# Designing a minibinder against a Mog1p/PsbP-like protein

The target is a Mog1p/PsbP-like protein from Neocallimastigaceae.

Target sequence: MQRELFGGAITAVIPEAFRDASIIREVPDNQEVYVDINTDQSIIVELLEQAEEASNDECGLYHFKQLAEDNNAENFEIIKNEDIISQDIPNIKIESIKKLVLGKQIISKFNEKDPDAQNIVNIYLAVIRVPSIETDMLISYNCPVYIGSKSSSRTQSKEGQETISDELFKQLIKSFNVVDWELFN

Starting binder: MSVEELKEKARKAIEEDPFPGSTGLAVVLQNLSDEEIERLEEGFKDDPEMLKRIKRYRRYFEKFRKRR

All structures and binding outcomes here are computed predictions, and none has been tested by experiment.

## 1. I14V/R56L

This variant is predicted to bind more weakly than the starting design, which remains the template. Binder Arg56, in helix 4, forms a salt bridge with target Asp70 that leucine cannot make, while binder Ile14, in helix 1, only grazes target Asn72. The lost charge pair is a plausible cause, but the variant cannot be placed reliably on the target, so its contacts are unknown.

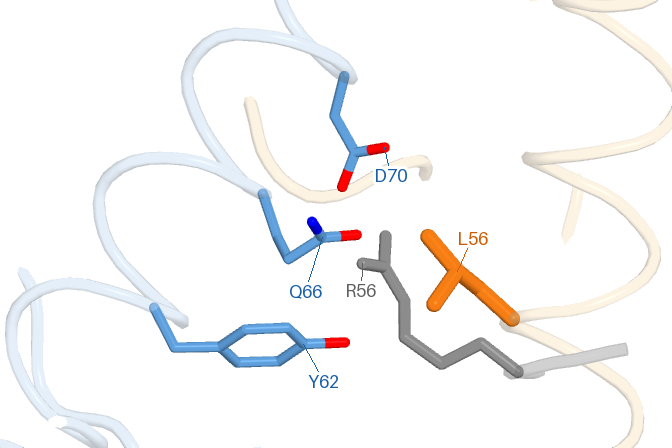
R56L near target Tyr62, Gln66 and Asp70, with the old side chain gray, the new one orange and target residues blue. Dashes in these pictures mark polar contacts in a single prediction; the text follows the consensus of the predictions, so the two can differ.

## 2. E16T/Y60R

Predicted affinity is essentially unchanged, and the template stays. Binder position 16 has no lasting contact as either residue. In the binder's C-terminal loop, Tyr60 lies against target Asn30, Leu47, Leu48 and Glu49. Arginine keeps only Leu48 of these but forms salt bridges with target Glu46 and Asp70, so the added charge pairing may simply offset the lost packing.

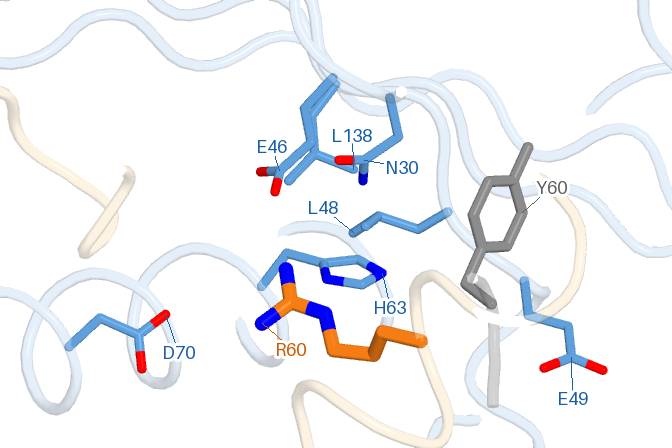
Y60R with target Asn30, Glu46, Leu48, Glu49 and Asp70.

## 3. A26Q

This single change is predicted to improve binding and becomes the template. Binder Ala26, in helix 2, rests against target Pro28. Glutamine keeps that contact and extends its amide to hydrogen-bond with target Asn30 and Glu46, polar groups that a methyl cannot satisfy. Binder Tyr57 also gains a hydrogen bond to target Asp70, which may contribute.

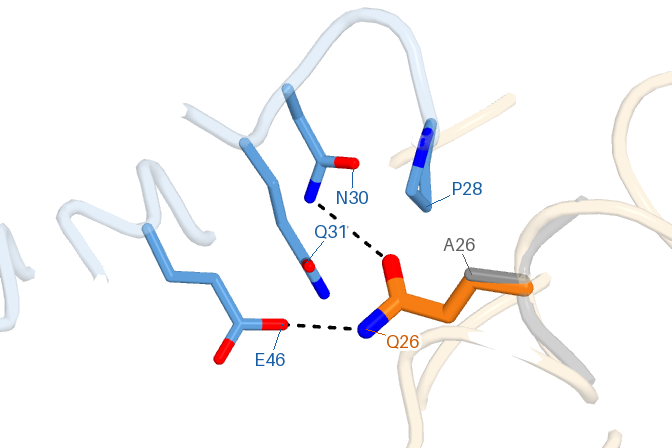
A26Q with target Pro28, Asn30, Gln31 and Glu46.

## 4. Q26F/R59G

Predicted affinity falls, so neither change is kept. Binder Phe26 touches target Pro28 and Asn30, but its ring cannot replace the glutamine's hydrogen bonds. In the C-terminal loop, glycine gives up the salt bridge between binder Arg59 and target Glu49. Both changes remove polar contacts, and either could account for the decline.

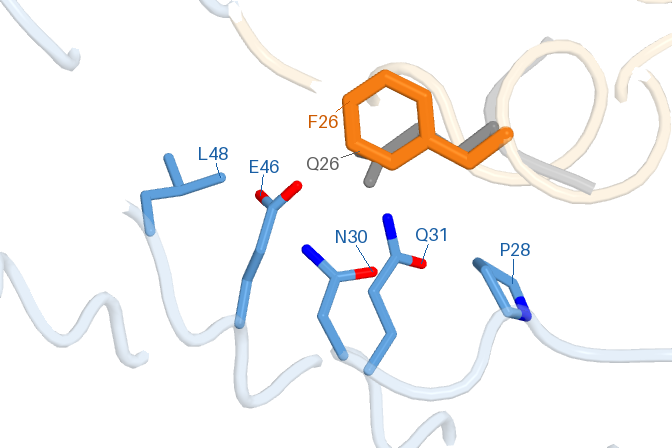
Q26F with target Pro28, Asn30, Gln31, Glu46 and Leu48.

## 5. D17E/P20Y

The variant is predicted to bind more tightly, and both changes enter the template. They lie in the binder loop before helix 2. Pro20 meets target Ile44 and Asn142, whereas tyrosine spreads across target Asn71, Ile107, Val121, Asn142 and Pro144. A large ring with a polar tip suits this mixture of aliphatic and amide side chains. Binder Glu17 only brushes target Lys109 and Phe110, making tyrosine the likelier contributor. The gain comes even though binder Gln26 loses its hydrogen bonds in this model.

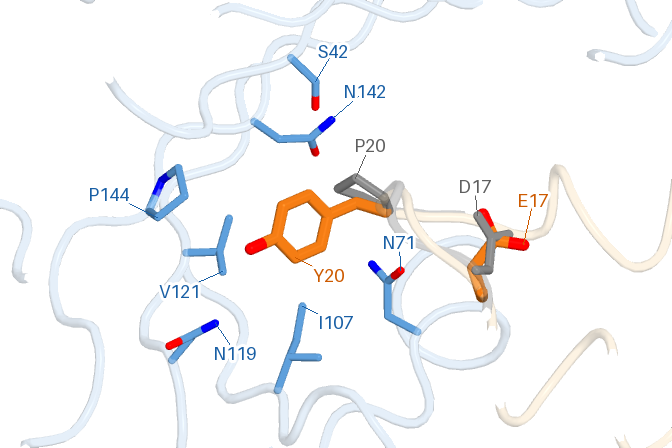
P20Y and D17E, with target Asn71, Ile107, Val121, Asn142 and Pro144.

## 6. Y20S/T23N/Y60F

Together these changes are predicted to impair binding, and the template stands. Binder Ser20 is too small to cover the tyrosine's patch, and neighboring Phe19 moves from target Ala21, Arg25 and Val33 toward Val121 and Pro144. In binder helix 2, Asn23 keeps the threonine's hydrogen bond to target Gln31 but loses its packing against target Val27 and Pro28. Binder Phe60 still meets target Leu48, so the losses at 20 and 23 look more important.

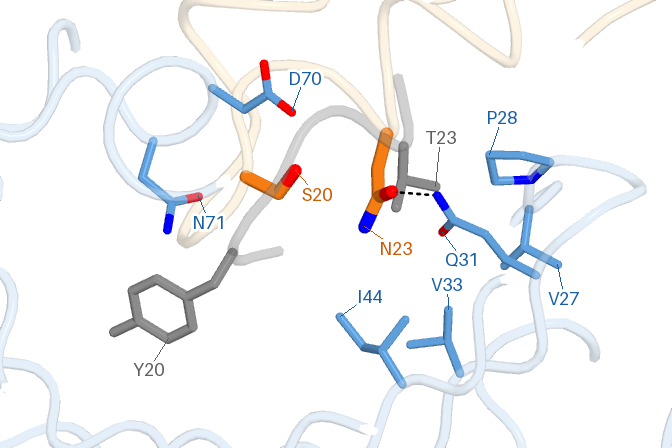
Y20S and T23N, with target Val27, Pro28, Gln31 and Asn71.

## 7. S22H/T23I/Q26N

The variant is predicted to bind more weakly and is set aside. Binder His22 lies against target Asp70, as serine does, and the shorter Asn26 still touches target Pro28. Binder Ile23 contacts target Pro28 and Val33 but has no hydroxyl to bond with target Gln31. Binder Pro18 and Phe19 also leave target Arg25. Read with the previous variant, this suggests that threonine suits position 23 by combining packing with hydrogen bonding, though neither variant isolates it.

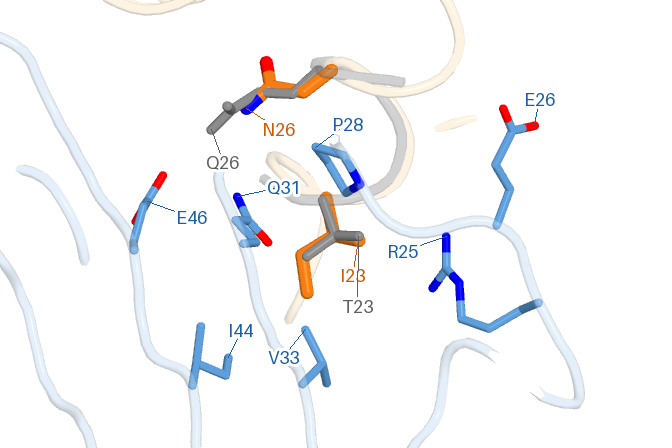
T23I and Q26N, with target Pro28, Gln31, Val33 and Glu46.

## 8. Q30H/R56N

Predicted affinity falls sharply, leaving the template as it is. Binder Gln30, in helix 2, lies along target Pro28 and Asp29 and hydrogen-bonds to the Asp29 backbone and side chain. The stiffer histidine makes only glancing contact. Binder Asn56, short and neutral, loses the arginine's hydrogen bond to target Gln66 and salt bridge with target Asp70. Two separate anchors weaken at once, which may explain the size of the drop.

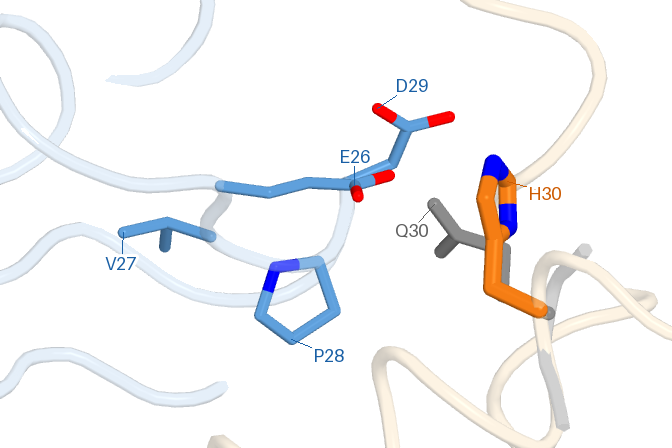
Q30H with target Glu26, Val27, Pro28 and Asp29.

## 9. A10V/F61G

This pair is predicted to improve binding and is carried forward. Binder position 10, in helix 1, stays clear of the target. Binder Phe61 has no lasting contact in the template, and glycine only skims target Asp29 and Asn30. Elsewhere, binder Gln26 recovers its hydrogen bonds to target Asn30 and Glu46, and binder Tyr57 settles against target Leu48. Direct contacts do not explain the gain; altered helix packing or a more flexible loop might.

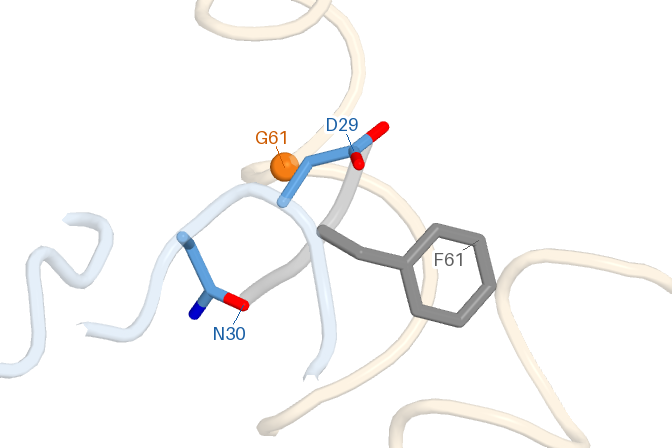
F61G with target Asp29 and Asn30.

## 10. E17N/Y20P/Y60E

The variant is predicted to bind much more weakly, and all three changes are dropped. Proline at binder position 20 retains target Val121 and Asn142 but gives up Asn71, Ile107 and Pro144. Binder Glu60 loses the tyrosine's hydrogen bond to target Thr135 and brings a negative charge close to target Glu46. Position 17 remains marginal. Lost aromatic coverage and charge repulsion probably combine, and binder Thr23 loses contacts too.

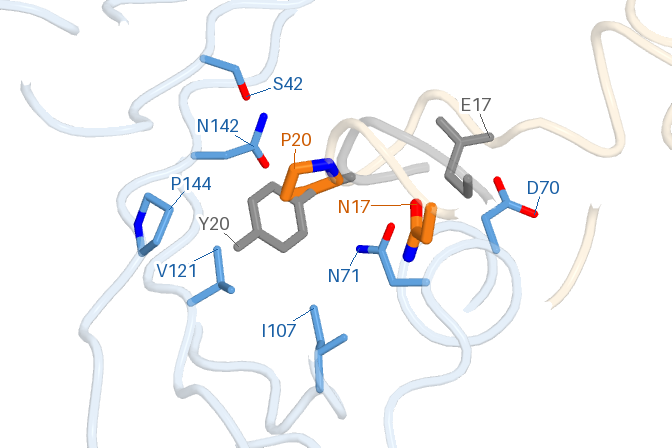
Y20P and E17N, with target Asn71, Ile107, Val121, Asn142 and Pro144.

## 11. P18N/Q30A

These changes are predicted to impair binding severely and are not kept. Binder Pro18 rests against target Arg25, while asparagine scarcely reaches it and probably leaves the loop less rigid. Binder Ala30 still touches target Pro28 but cannot hydrogen-bond to the target Asp29 backbone. The binder shifts on the target, suggesting that one or both original residues help hold it in position.

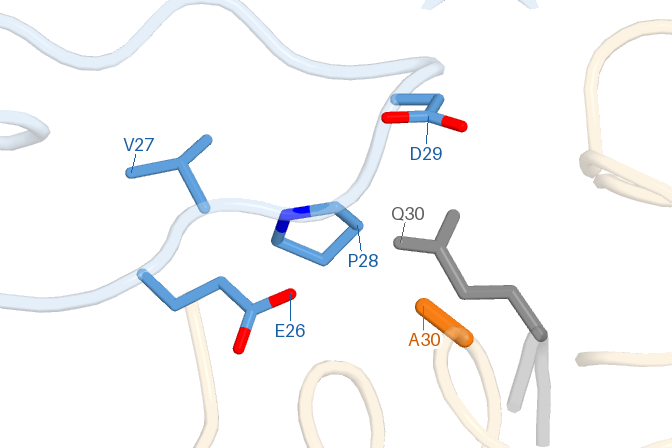
Q30A with target Glu26, Val27, Pro28 and Asp29.

## 12. Q26L/V27R

Predicted affinity falls steeply, so the template is retained. Binder Leu26 keeps target Pro28 but forfeits the hydrogen bonds to target Asn30 and Glu46. Next to it in helix 2, binder Val27 fits against the target's Glu26, Val27 and Pro28. Arginine gains a salt bridge with that glutamate but loses the two nonpolar partners. The new charge pair appears to be a poor exchange for the close fit and hydrogen bonds.

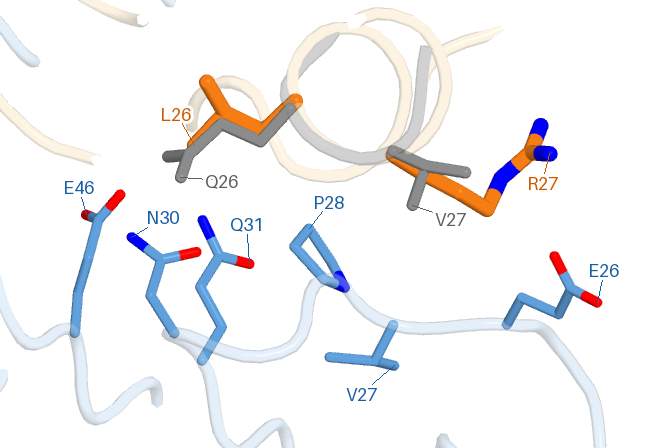
Q26L and V27R, with target Glu26, Val27, Pro28, Asn30 and Glu46.

## 13. E15S/R65K

The variant is predicted to bind about as well as the template, which stays. Binder Ser15, in helix 1, makes only a faint contact with target Phe110. Near the binder's C terminus, Lys65 remains against target Asp29, trading the arginine's salt bridge for a backbone hydrogen bond. Both positions seem tolerant of these changes.

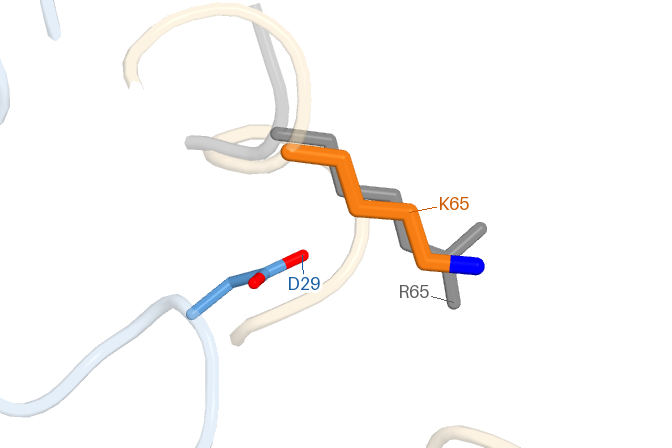
R65K with target Asp29.

## 14. Y57F/F64G

Binding is predicted to weaken, and neither change is adopted. Binder Tyr57, in helix 4, contacts target Leu48 and hydrogen-bonds to target Asp70. Without the hydroxyl, phenylalanine hardly engages the target. In the C-terminal loop, binder Phe64 covers target Asp29, Asn30, Leu47, Leu183 and Phe184, a partly hydrophobic patch that glycine has no side chain to fill. Either loss could matter.

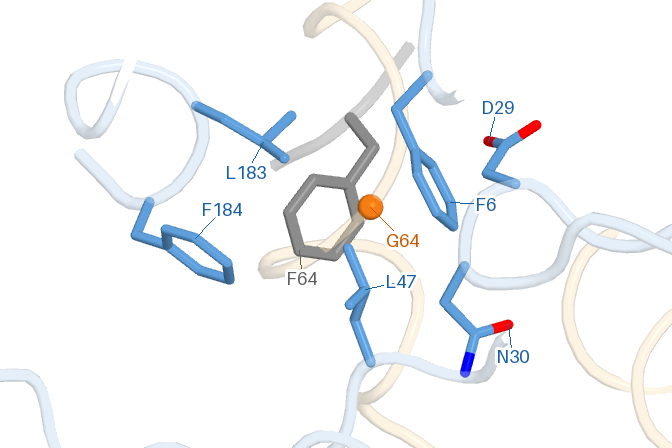
F64G with target Asp29, Asn30, Leu47, Leu183 and Phe184.

## 15. E49K/R59L/E62K

The variant is predicted to bind more tightly and becomes the template. Binder Glu49, in helix 4, sits close to target Glu69, and lysine removes that like-charge pairing without making a lasting contact. Binder Arg59 has no stable partner in the outgoing template, whereas leucine lies against target Asn30. Binder position 62 makes no lasting contact either way. Relief of repulsion and a more positive binder facing an acidic surface may both help, but the changes are not tested separately.

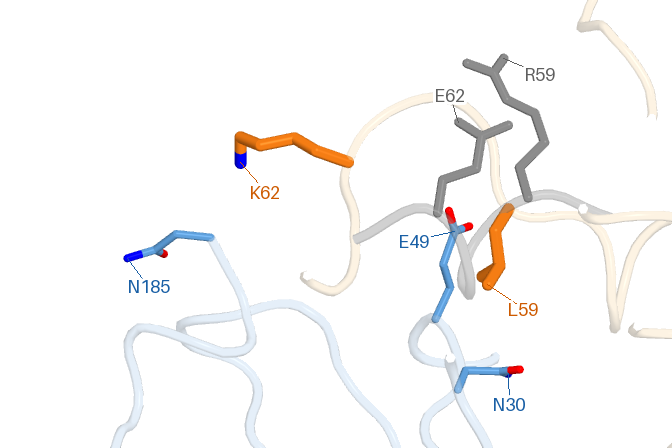
R59L and E62K, with target Asn30, Glu49 and Asn185.

## 16. R67Y

Predicted affinity holds roughly level, so Arg67 stays in the template. This residue at the binder's tail only grazes target Phe6 and Asp29. Tyrosine contacts target Leu183 and forms a backbone-to-backbone hydrogen bond with target Gly7. The added contacts bring no clear benefit, perhaps because ordering a flexible tail has a cost.

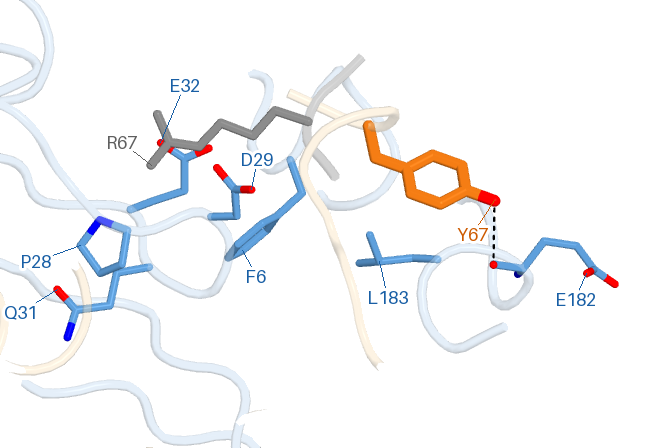
R67Y with target Phe6, Asp29 and Leu183.

## 17. Y20M

This change alone is predicted to impair binding greatly, and tyrosine is retained. Binder Tyr20 covers target Asn71, Ile107, Val121 and Asn142, while methionine makes only slight contacts around target Val33, Val35, Ser42, Ile44 and Asn71. The binder shifts, with its Pro18 and Phe19 leaving target Arg25. Hydrophobicity alone seems insufficient here. Given the variants carrying serine and proline, the site appears to favor tyrosine's broad, rigid shape.

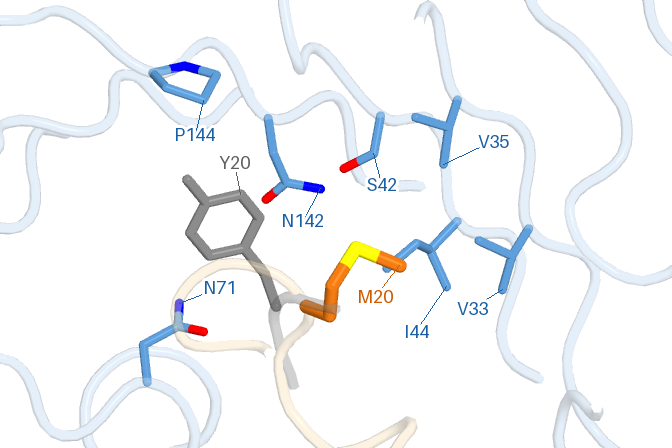
Y20M with target Val33, Val35, Ser42, Ile44 and Asn71.

## 18. P18V/Q26R

The variant is predicted to bind far more weakly and is not adopted. Binder Val18 largely loses the proline's contact with target Arg25. Binder Arg26 exchanges the glutamine's hydrogen bond to target Asn30 for salt bridges with target Glu46 and Asp70. Meanwhile, binder Arg53 loses its salt bridge with Asp70 and binder Arg56 gains one. The arginines may be competing for the same carboxylate, although losing the proline could also explain the drop.

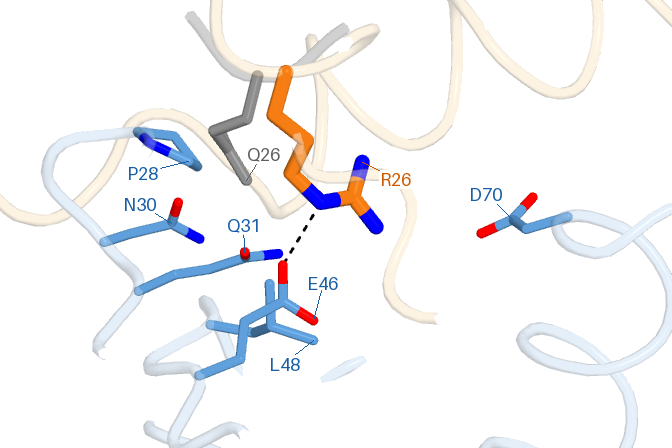
Q26R with target Pro28, Asn30, Glu46 and Asp70.

## The final design and what the target favors

The best design is variant 15, carrying A10V/D17E/P20Y/A26Q/E49K/R59L/F61G/E62K. It is predicted to bind much more tightly than the starting design, with a confidently modelled interface.

Final binder: MSVEELKEKVRKAIEEEPFYGSTGLQVVLQNLSDEEIERLEEGFKDDPKMLKRIKRYRLYGKKFRKRR

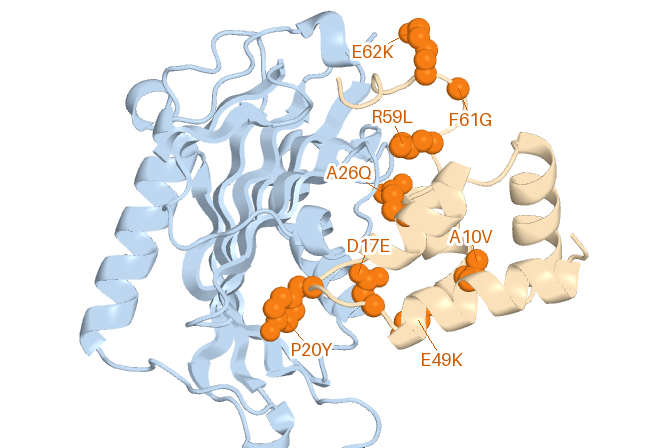
The whole final complex, with the target pale blue, the binder pale orange and side chains that differ from the start as orange spheres.

In the binder's first contact loop, the predictions favor proline at 18 against target Arg25, phenylalanine at 19 over target Ala21, Val33 and Val35, and tyrosine at 20 across target Asn71, Ile107, Val121 and Asn142. In helix 2, they favor compact Thr23 and Val27 against target Val27 and Pro28, with the threonine hydrogen-bonding to target Gln31. Glutamines at binder positions 26 and 30 supply neutral hydrogen-bonding groups for target Asn30 and the Asp29 backbone.

In helix 4, the favored design places Lys52 and Arg56 by target Gln66, and Arg53 and the Tyr57 hydroxyl by target Asp70. Further along, binder Phe64 supplies a large hydrophobic group for target Leu47 and Phe184, while positions 65 and 67 tolerate the changes tried.

The predictions argue against acidic residues near target Glu46 or Glu69, against shrinking binder Tyr20 or Phe64, and against giving up close packing or hydrogen bonds in helix 2 for an extra salt bridge. Support is most direct for binder Tyr20 and Gln26, each tested by a single change. The other preferences are inferred from combined changes or modelled contacts.